# Changing an antibody against a Lysinibacillus ATPase

The target is a T2SS/T4P/T4SS family ATPase from Lysinibacillus, possibly a single domain of it.

Target sequence: MQNFETVVEQKCEQLLLKAYNFGASDILLVPESVHYRIYFRKYDRLLHAGELPHDLAERMISFYKFLAALDISERRKPHLYN

Starting antibody Fv, with heavy (HC) and light (LC) chains each numbered sequentially: VH: EVKLEESGGGLVQPGGSMKLSCAASGFTSFPLMHDWVRQSPEKGLEWVAEIIKILGREAIHYAESVKGRFTVSRDDSKSSVYLQMNSLRAEDTGIYYCSGGMGGYWGQGTLVTVSA VL: QVVLTQSPGIMSASPGEKVTITCSASSSVDDIYWFQQKPGTSPKLWIYSTSKLESGVPARFRGSGSGTSYSLTISRMEAEDAATYYCQQFLQRPSTFGGGTKLEIK

Backbone model:
């Protein structure tokens, strides 16, 4: 359990901000055997942005699905892929 | 450790008003997503309202049954969410829960009784 | 608005029995969340995102489904599993709950 003090939605917001600041068009959360890997895509490049424990990553994906269903979203919000 | 605590419930006459509070504690940062959910024997669990703050923007939605009568708000400086309930009706009677984290956190509930 | 219909409304099971509770949606939803509630307590998240067990939930619980048909299964009923179970969808506004399934131990 990677961040007992920070709620999942705030981890999601922090990752979105990091991707925005990087100028990424997409965030990829890729499942691997012991964790998920995070990539930012900018044009045709994939840049390694970190790892997430499986449980946290799955909770973050659930929250991103919820955000994608919101009527109000940022115009330049990176797209999530998993 | 982490806790949501509702307060402000009680007895009120139809047409009256009441304000509920939900105080968050034990979190490193005030959660971004909160729901109000009510429960009655007749209807079970019923979603009432949500407030989500993400990237500096707020999204607020209401159940059709309360739209125009209820207002949700948040105060980050007090780590609190509020539900202002106006024009109360008998069918608004129930236990009101504050929830967050897509149902991962719930308060203990506060009873609202609207009785003629 | 998406209507979630839970079935059965109430049921009993003996210790060790397999239990299946269903949640049917009036239109397709992407995910269902399940909550357990015991008398005098708040609901507790039990299964998130259709099939993921909340921390501390016994492995005998399983969630499954897609589209309009979802289920919560207990492989072997235990006395502590007696509770009311609710399903919820978040992804189509307004968020809605099922009517609940009261599960009793025989």
């Amino acid at each position: 359990m990677q961040n007992f003090e920070t709620v999942v939605e705030q981890k999601c917001e922090q990752l979105l901000l990091k991707a925005y600041n990087f100028g990424a068009s997409d965030i990829l959360l890729v499942p691997e055997s012991v964790h998920y890997r995070i990539y930012f895509r900018k044009y045709d490049r994939l840049l390694h942005a970190g790892e997430l424990p499986h449980d946290l990553a799955e909770r973050m994906i659930s929250f991103y699905k919820f955000l994608a269903a919101l009527d109000i979203s940022e115009r330049r919000k990176p797209h999530l892929y998993n | 450790e982490v806790k949501l605590e509702e307060s402000g419930g009680g007895l009120v006459q139809p047409g009256g008003s009441m304000k509920l509070s939900c105080a968050a504690s034990g979190f490193t940062s005030f959660p971004l997503m909160h729901d109000w959910v009510r429960q009655s024997p007749e209807k079970g669990l019923e979603w009432v309202a949500e407030i989500i703050k993400i990237l500096g923007r707020e999204a607020i939605h209401y159940a059709e049954s309360v739209k125009g009568r209820f207002t949700v708000s948040r105060d980050d400086s007090k780590s609190s969410v509020y539900l202002q309930m106006n024009s109360l009706r008998a069918e608004d009677t129930g236990i009101y829960y504050c929830s967050g984290g897509m149902g991962g956190y719930w308060g203990q509930g506060t009873l609202v009784t609207v009785s003629a | 608005q998406v209507v979630l219909t839970q079935s059965p409304g109430i049921m009993s099971a003996s210790p060790g029995e397999k239990v299946t509770i269903t949640c049917s949606a009036s239109s397709s939803v992407d995910d269902i969340y399940w909550f357990q509630q015991k008398p005098g307590t708040s609901p507790k998240l039990w299964i998130y995102s259709t099939s993921k067990l909340e921390s501390g939930v016994p492995a005998r619980f399983r969630g499954s489904g897609s589209g309009t048909s979802y289920s919560l299964t207990i492989s072997r009923m235990e006395a502590e599993d007696a509770a009311t179970y609710y399903c919820q969808q978040f992804l189509q506004r307004p968020s809605t709950f099922g009517g609940g399934t009261k599960l009793e131990i025989k």

All structures and binding effects described here are computed predictions, and none was measured in a lab.

Step 1. HC R57H, in CDR-H2, is predicted to impair binding. HC Arg57 grazes the target's Ile72, Ser73 and Glu74, while histidine only just reaches Glu74. HC Tyr105 gains hydrogen bonds to the backbone of target Glu5 and Thr6, but a long, positive side chain probably suits the acidic Glu74 better. The starting design stays.

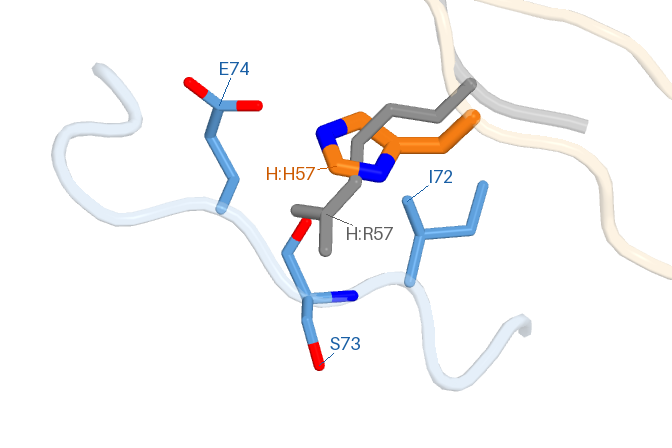
HC R57H beside target Ile72, Ser73 and Glu74, with the old side chain gray, the new one orange and target residues blue. These views use one predicted model apiece and draw its polar contacts as dashes; the description keeps to bonds found in a majority of the models.

Step 2. With HC P31R (CDR-H1), LC S55L (CDR-L2) and LC L91H (CDR-L3), predicted affinity decreases sharply. Beforehand, HC Pro31 rests on target Val7, LC Ser55 brushes Arg59, and LC Leu91 sits against Phe66. The variant cannot be placed reliably. Swapping two nonpolar contact residues for polar ones may be the cause, and all three changes are dropped.

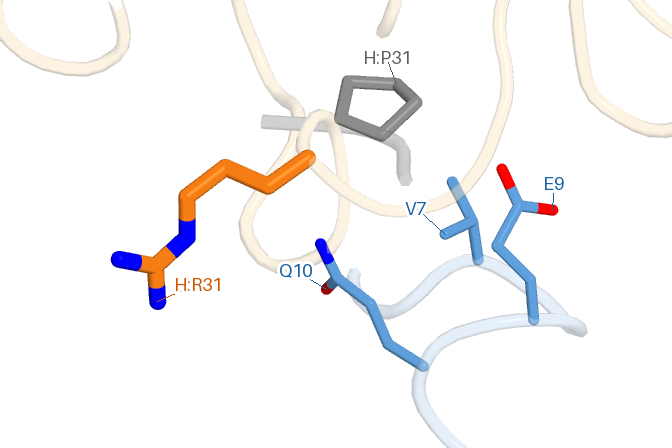
HC P31R near target Val7, Glu9 and Gln10, with the variant laid onto the earlier design's pose.

Step 3. HC T28R (CDR-H1) with LC L91V scores below the starting design. HC Thr28 hydrogen-bonds to the backbone of target Glu5, whereas arginine merely skims Thr6. The shorter LC Val91 gives up leucine's contact with Phe66 and hardly reaches Ala69. Either loss could explain the result, and neither change is kept.

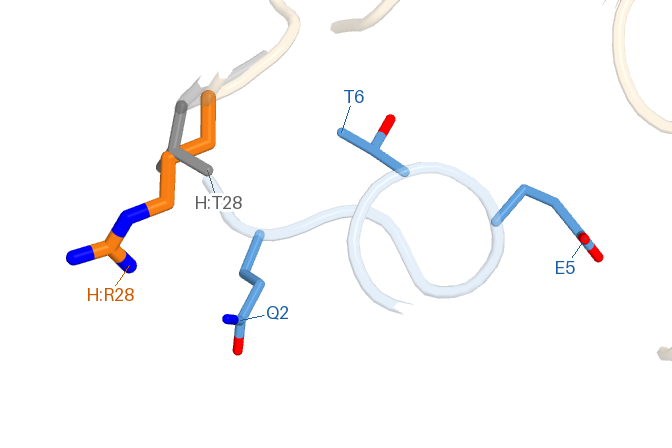
HC T28R near target Gln2, Glu5 and Thr6.

Step 4. The variant with HC M102Y (CDR-H3) and LC S55M is expected to be a much weaker binder. HC Met102 lies against target Phe63 and Phe66, while LC Ser55 is peripheral. No dependable pose emerges. A rigid tyrosine may not fit where flexible methionine does, though the LC change could also contribute. Both are discarded.

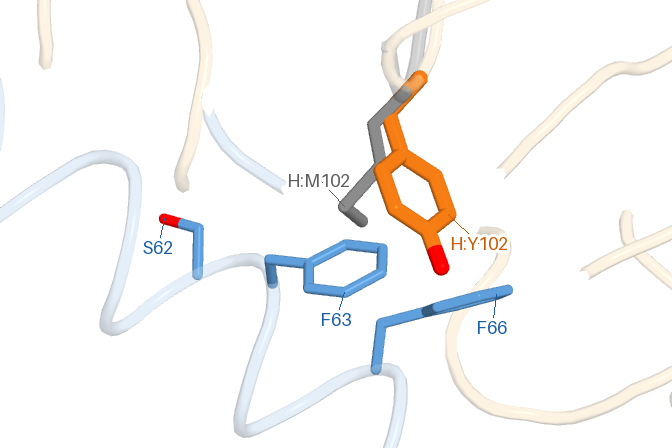
HC M102Y by target Ser62, Phe63 and Phe66, with the variant overlaid on the earlier design's pose.

Step 5. HC M33R (CDR-H1) with LC D31N (CDR-L1) underperforms badly in silico. HC Met33 also contacts target Phe63 and Phe66, and LC Asp31 forms a salt bridge with Lys65. The new pose is uncertain, but the pair adds charge beside a hydrophobic patch and removes the charge that complements Lys65, both plausible costs. The starting design remains.

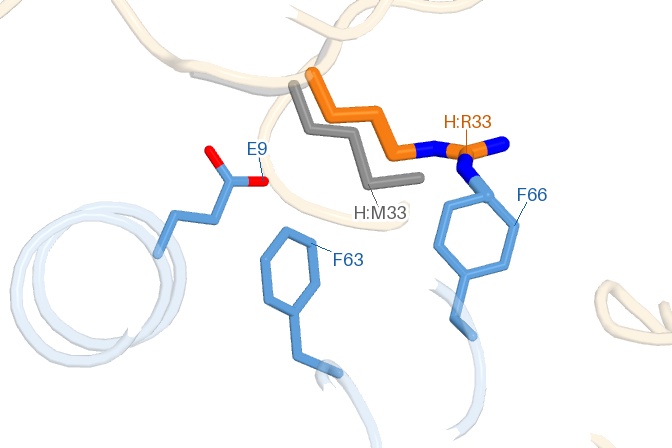
HC M33R near target Glu9, Phe63 and Phe66.

Step 6. Together, HC L32I (CDR-H1), LC L53V (CDR-L2) and LC L91P are predicted to impair binding severely. HC Leu32 nestles among target Glu9, Gln10 and Glu13, and its backbone hydrogen-bonds to Glu9. LC Leu53 only brushes Arg59, and LC Leu91 meets Phe66. All the replacements are nonpolar, so shape may be the problem, but there is no trustworthy pose to confirm it. None is retained.

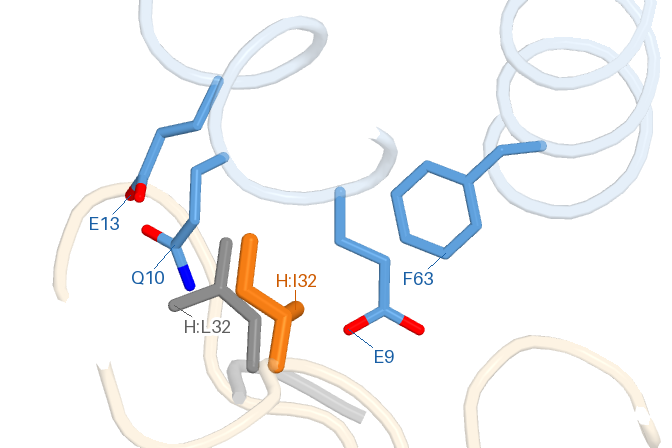
HC L32I among target Glu9, Gln10, Glu13 and Phe63.

Step 7. HC L55I (CDR-H2) plus LC Y33L (CDR-L1) scores far below the starting design. HC Ile55 keeps the backbone hydrogen bond to target Glu13 and the contact with Leu17, but its packing shifts from Glu13 to Leu16. LC Leu33 loses tyrosine's faint touch on Ser62. Elsewhere, LC Ser49 loses its hydrogen bond to Ser62 and LC Leu91 leaves Phe66, while HC Tyr105 bonds to the Glu5 backbone. This suggests a loosened light-chain grip, and the pair is dropped.

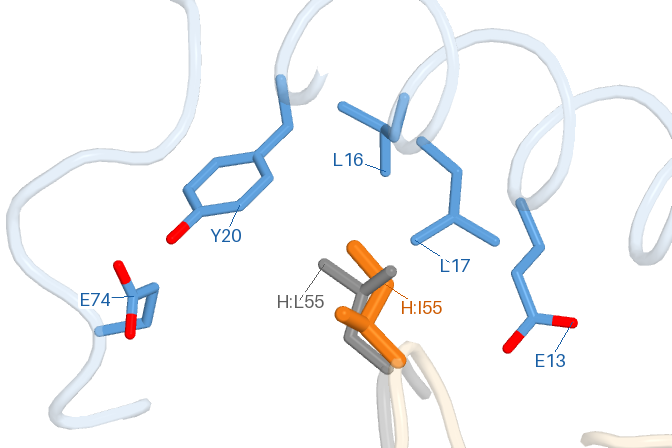
HC L55I with target Glu13, Leu16, Leu17, Tyr20 and Glu74.

Step 8. Predicted affinity decreases steeply with HC L32Q and LC L91D. The leucines they replace lean on the target's Glu9 helix and on Phe66, respectively, and the variant finds no convincing pose. Polar side chains may replace that packing poorly, especially an aspartate beside an aromatic ring. Both leucines stay.

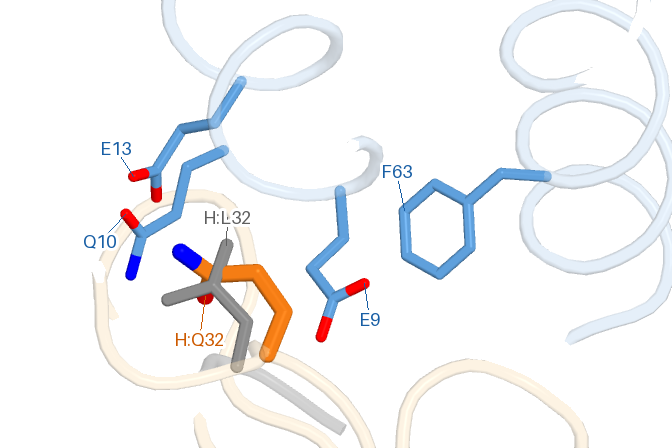
HC L32Q near target Glu9, Gln10, Glu13 and Phe63, with the variant placed on the earlier design's pose.

Step 9. LC S51N and K52N (CDR-L2), combined with LC F90I (CDR-L3), underperform by a wide margin in silico. LC Ser51 has no lasting target contact, but LC Lys52 forms a salt bridge with Glu58 and LC Phe90 presses on Phe66. The new placement is unreliable. Neutral asparagine cannot replace the charge pair, which may be part of the cost. The starting design stands.

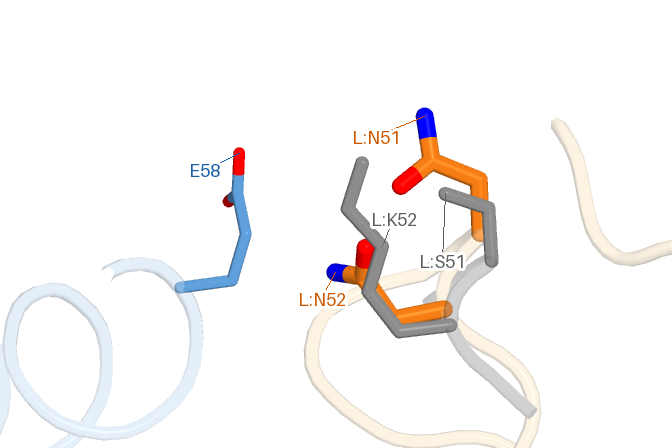
LC K52N and S51N, with target Glu58.

Step 10. HC I54F, in CDR-H2, is predicted to improve binding. Isoleucine contacts target Glu13 and Leu67. Phenylalanine keeps both and adds Cys12, Leu16 and Phe63, so its larger ring appears to fill a mostly hydrophobic space between two helices. This single change gives the best design so far and is carried forward.

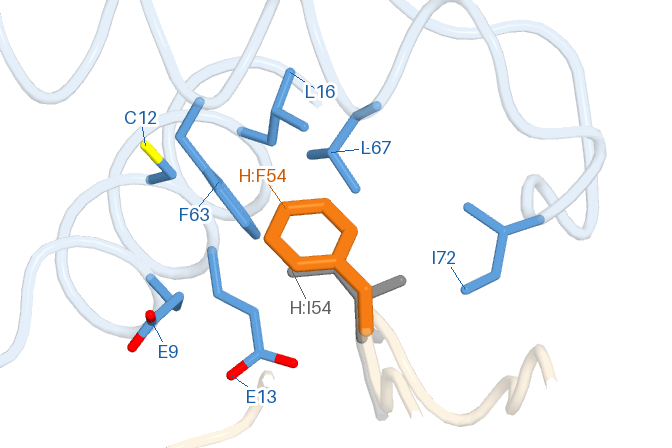
HC I54F amid target Glu9, Cys12, Glu13, Leu16, Phe63, Leu67 and Ile72.

Step 11. HC A59G (CDR-H2), HC Y105V (CDR-H3) and LC L91P give what is expected to be a far weaker binder. Without its methyl group, HC position 59 nearly loses target Ile72. HC Val105 trades light contacts with Gln2, Phe4 and Thr6 for one with Glu5, and LC Pro91 keeps Phe66 but swaps Lys65 for Ala69. HC Phe27 leaves Val7, HC Met33 leaves Glu9, and LC Glu54 nears the like-charged Glu5. These costs seem to outweigh new contacts with Asn3 and the Phe66 backbone, and the changes are dropped.

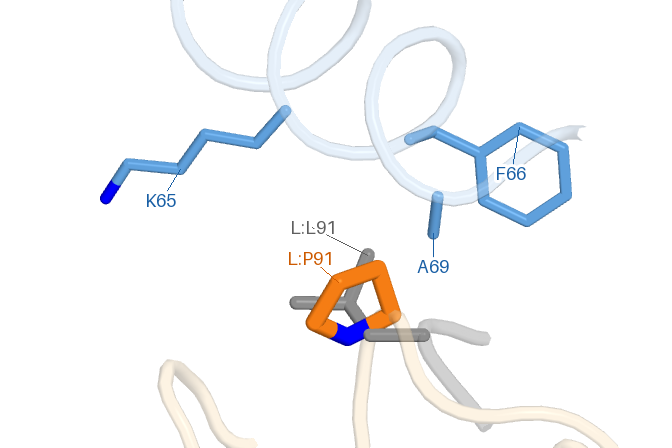
LC L91P beside target Lys65, Phe66 and Ala69.

Step 12. LC K52N with LC L91S scores below the best design so far. LC Asn52 loses the salt bridge to target Glu58, and little Ser91 only grazes Ala69 where leucine covered Lys65 and Phe66. HC Met33 exchanges packing on Glu9 for a backbone hydrogen bond, and LC Tyr48 bonds to Asp55, apparently without making up the difference. Neither change is kept.

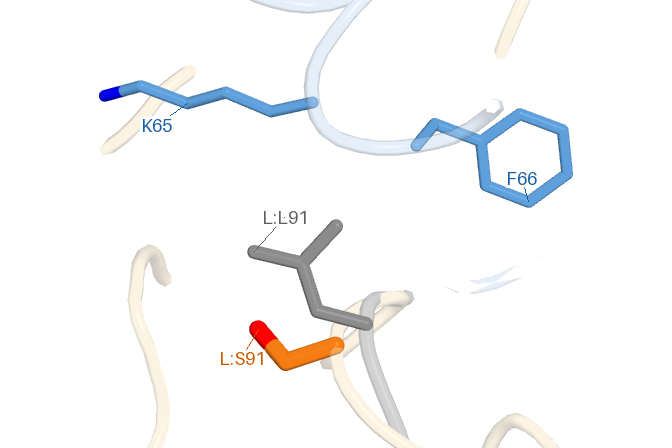
LC L91S near target Lys65 and Phe66.

Step 13. HC S29Y (CDR-H1), HC M33Y and LC F90R together outperform the best design so far in silico. HC Tyr29 rests on target Gln10 where serine hydrogen-bonded to it. HC Tyr33 keeps Phe66, gives up packing on Phe63 and Glu9, and bonds to Glu9 through its backbone. LC Arg90 still lies against Phe66. Elsewhere, LC Tyr33 bonds to Ser62 and HC Val2 meets Thr6, but HC Phe27 leaves Val7, HC Ile52 leaves Phe66, and LC Glu54 approaches Glu5. These mixed contacts single out no cause, and all three changes are carried forward.

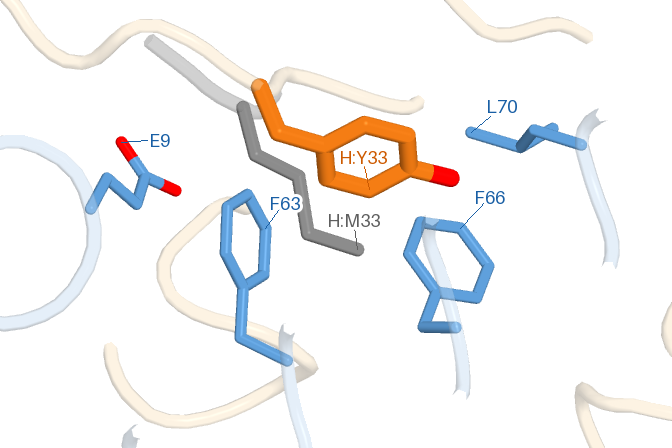
HC M33Y with target Glu9, Phe63, Phe66 and Leu70.

Step 14. LC V29I, in CDR-L1, leaves predicted affinity about the same. Neither side chain holds a contact with the target, so an extra methylene probably has little to offer. LC Tyr48 picks up a contact with target Ser62, to no evident benefit. Valine stays.

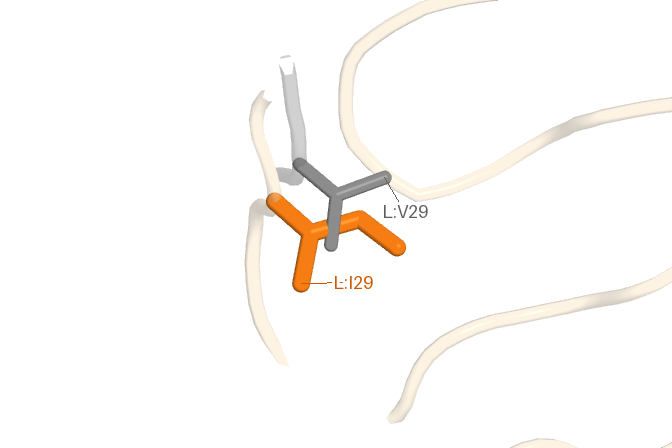
LC V29I, with no target residue close enough to draw.

Step 15. LC S55R scores roughly level with the best design so far. Serine skims target Glu5 and Arg59, while arginine forms a salt bridge with Glu5. The contacts do not explain why this brings no gain, though exposed charge pairs often add little because water competes for both partners. Serine is retained.

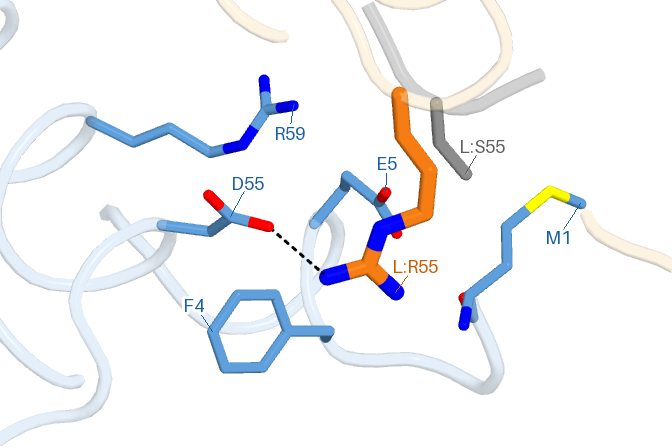
LC S55R near target Met1, Phe4, Glu5, Asp55 and Arg59.

Step 16. With HC G101V and G104S, both in CDR-H3, predicted affinity increases. HC Val101 settles against target Glu9, which glycine hardly reached, and HC Ser104 makes a new contact with Glu5, although HC Val2 loses Thr6. Replacing glycines may both fill gaps and stiffen the loop. Their separate contributions are unknown, and both are kept.

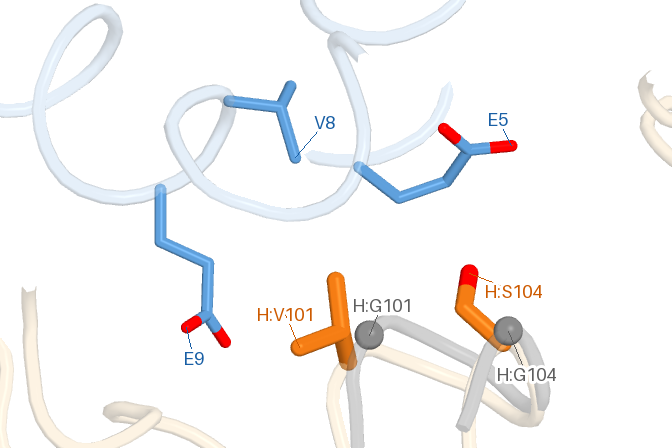
HC G101V and G104S beside target Glu5, Val8 and Glu9.

The best design overall combines HC S29Y, M33Y, I54F, G101V and G104S with LC F90R. It is expected to be a much stronger binder than the starting design, and its interface is predicted with confidence.

Final sequence: VH: EVKLEESGGGLVQPGGSMKLSCAASGFTYFPLYHDWVRQSPEKGLEWVAEIIKFLGREAIHYAESVKGRFTVSRDDSKSSVYLQMNSLRAEDTGIYYCSGVMGSYWGQGTLVTVSA VL: QVVLTQSPGIMSASPGEKVTITCSASSSVDDIYWFQQKPGTSPKLWIYSTSKLESGVPARFRGSGSGTSYSLTISRMEAEDAATYYCQQRLQRPSTFGGGTKLEIK

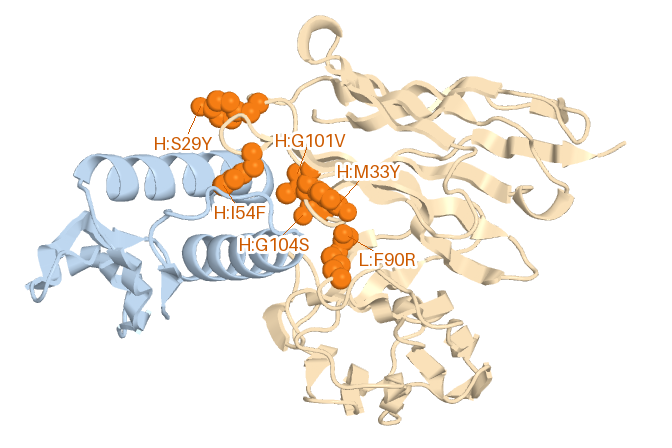
The whole final complex, with the target pale blue, the binder pale orange and side chains that differ from the start as orange spheres.

For this target, the predictions favor covering the hydrophobic faces of two helices. The clearest evidence is for a large aromatic at HC 54, reaching target Cys12, Leu16, Phe63 and Leu67, with HC Leu55 alongside. Target Phe66 is a hub, met by HC Tyr33 and Met102 and LC Arg90, Leu91 and Arg93, so it seems to want rings or long side chains. Along the Glu5 to Glu13 helix, the favored design uses HC Tyr29, Leu32, Val101 and Ser104 for packing, plus backbone hydrogen bonds to Glu9 and Glu13.

Around that core, the predictions favor complementary charges: LC Asp31 with target Lys65, LC Lys52 with Glu58, LC Glu54 with Arg59, and HC Arg57 with Glu74. Adding a salt bridge at LC 55 brings no predicted gain. Histidine at HC 57 is disfavored on its own. So is every variant that replaces HC Leu32, LC Lys52 or LC Leu91, although those changes always come with others, so the case for avoiding them is less direct.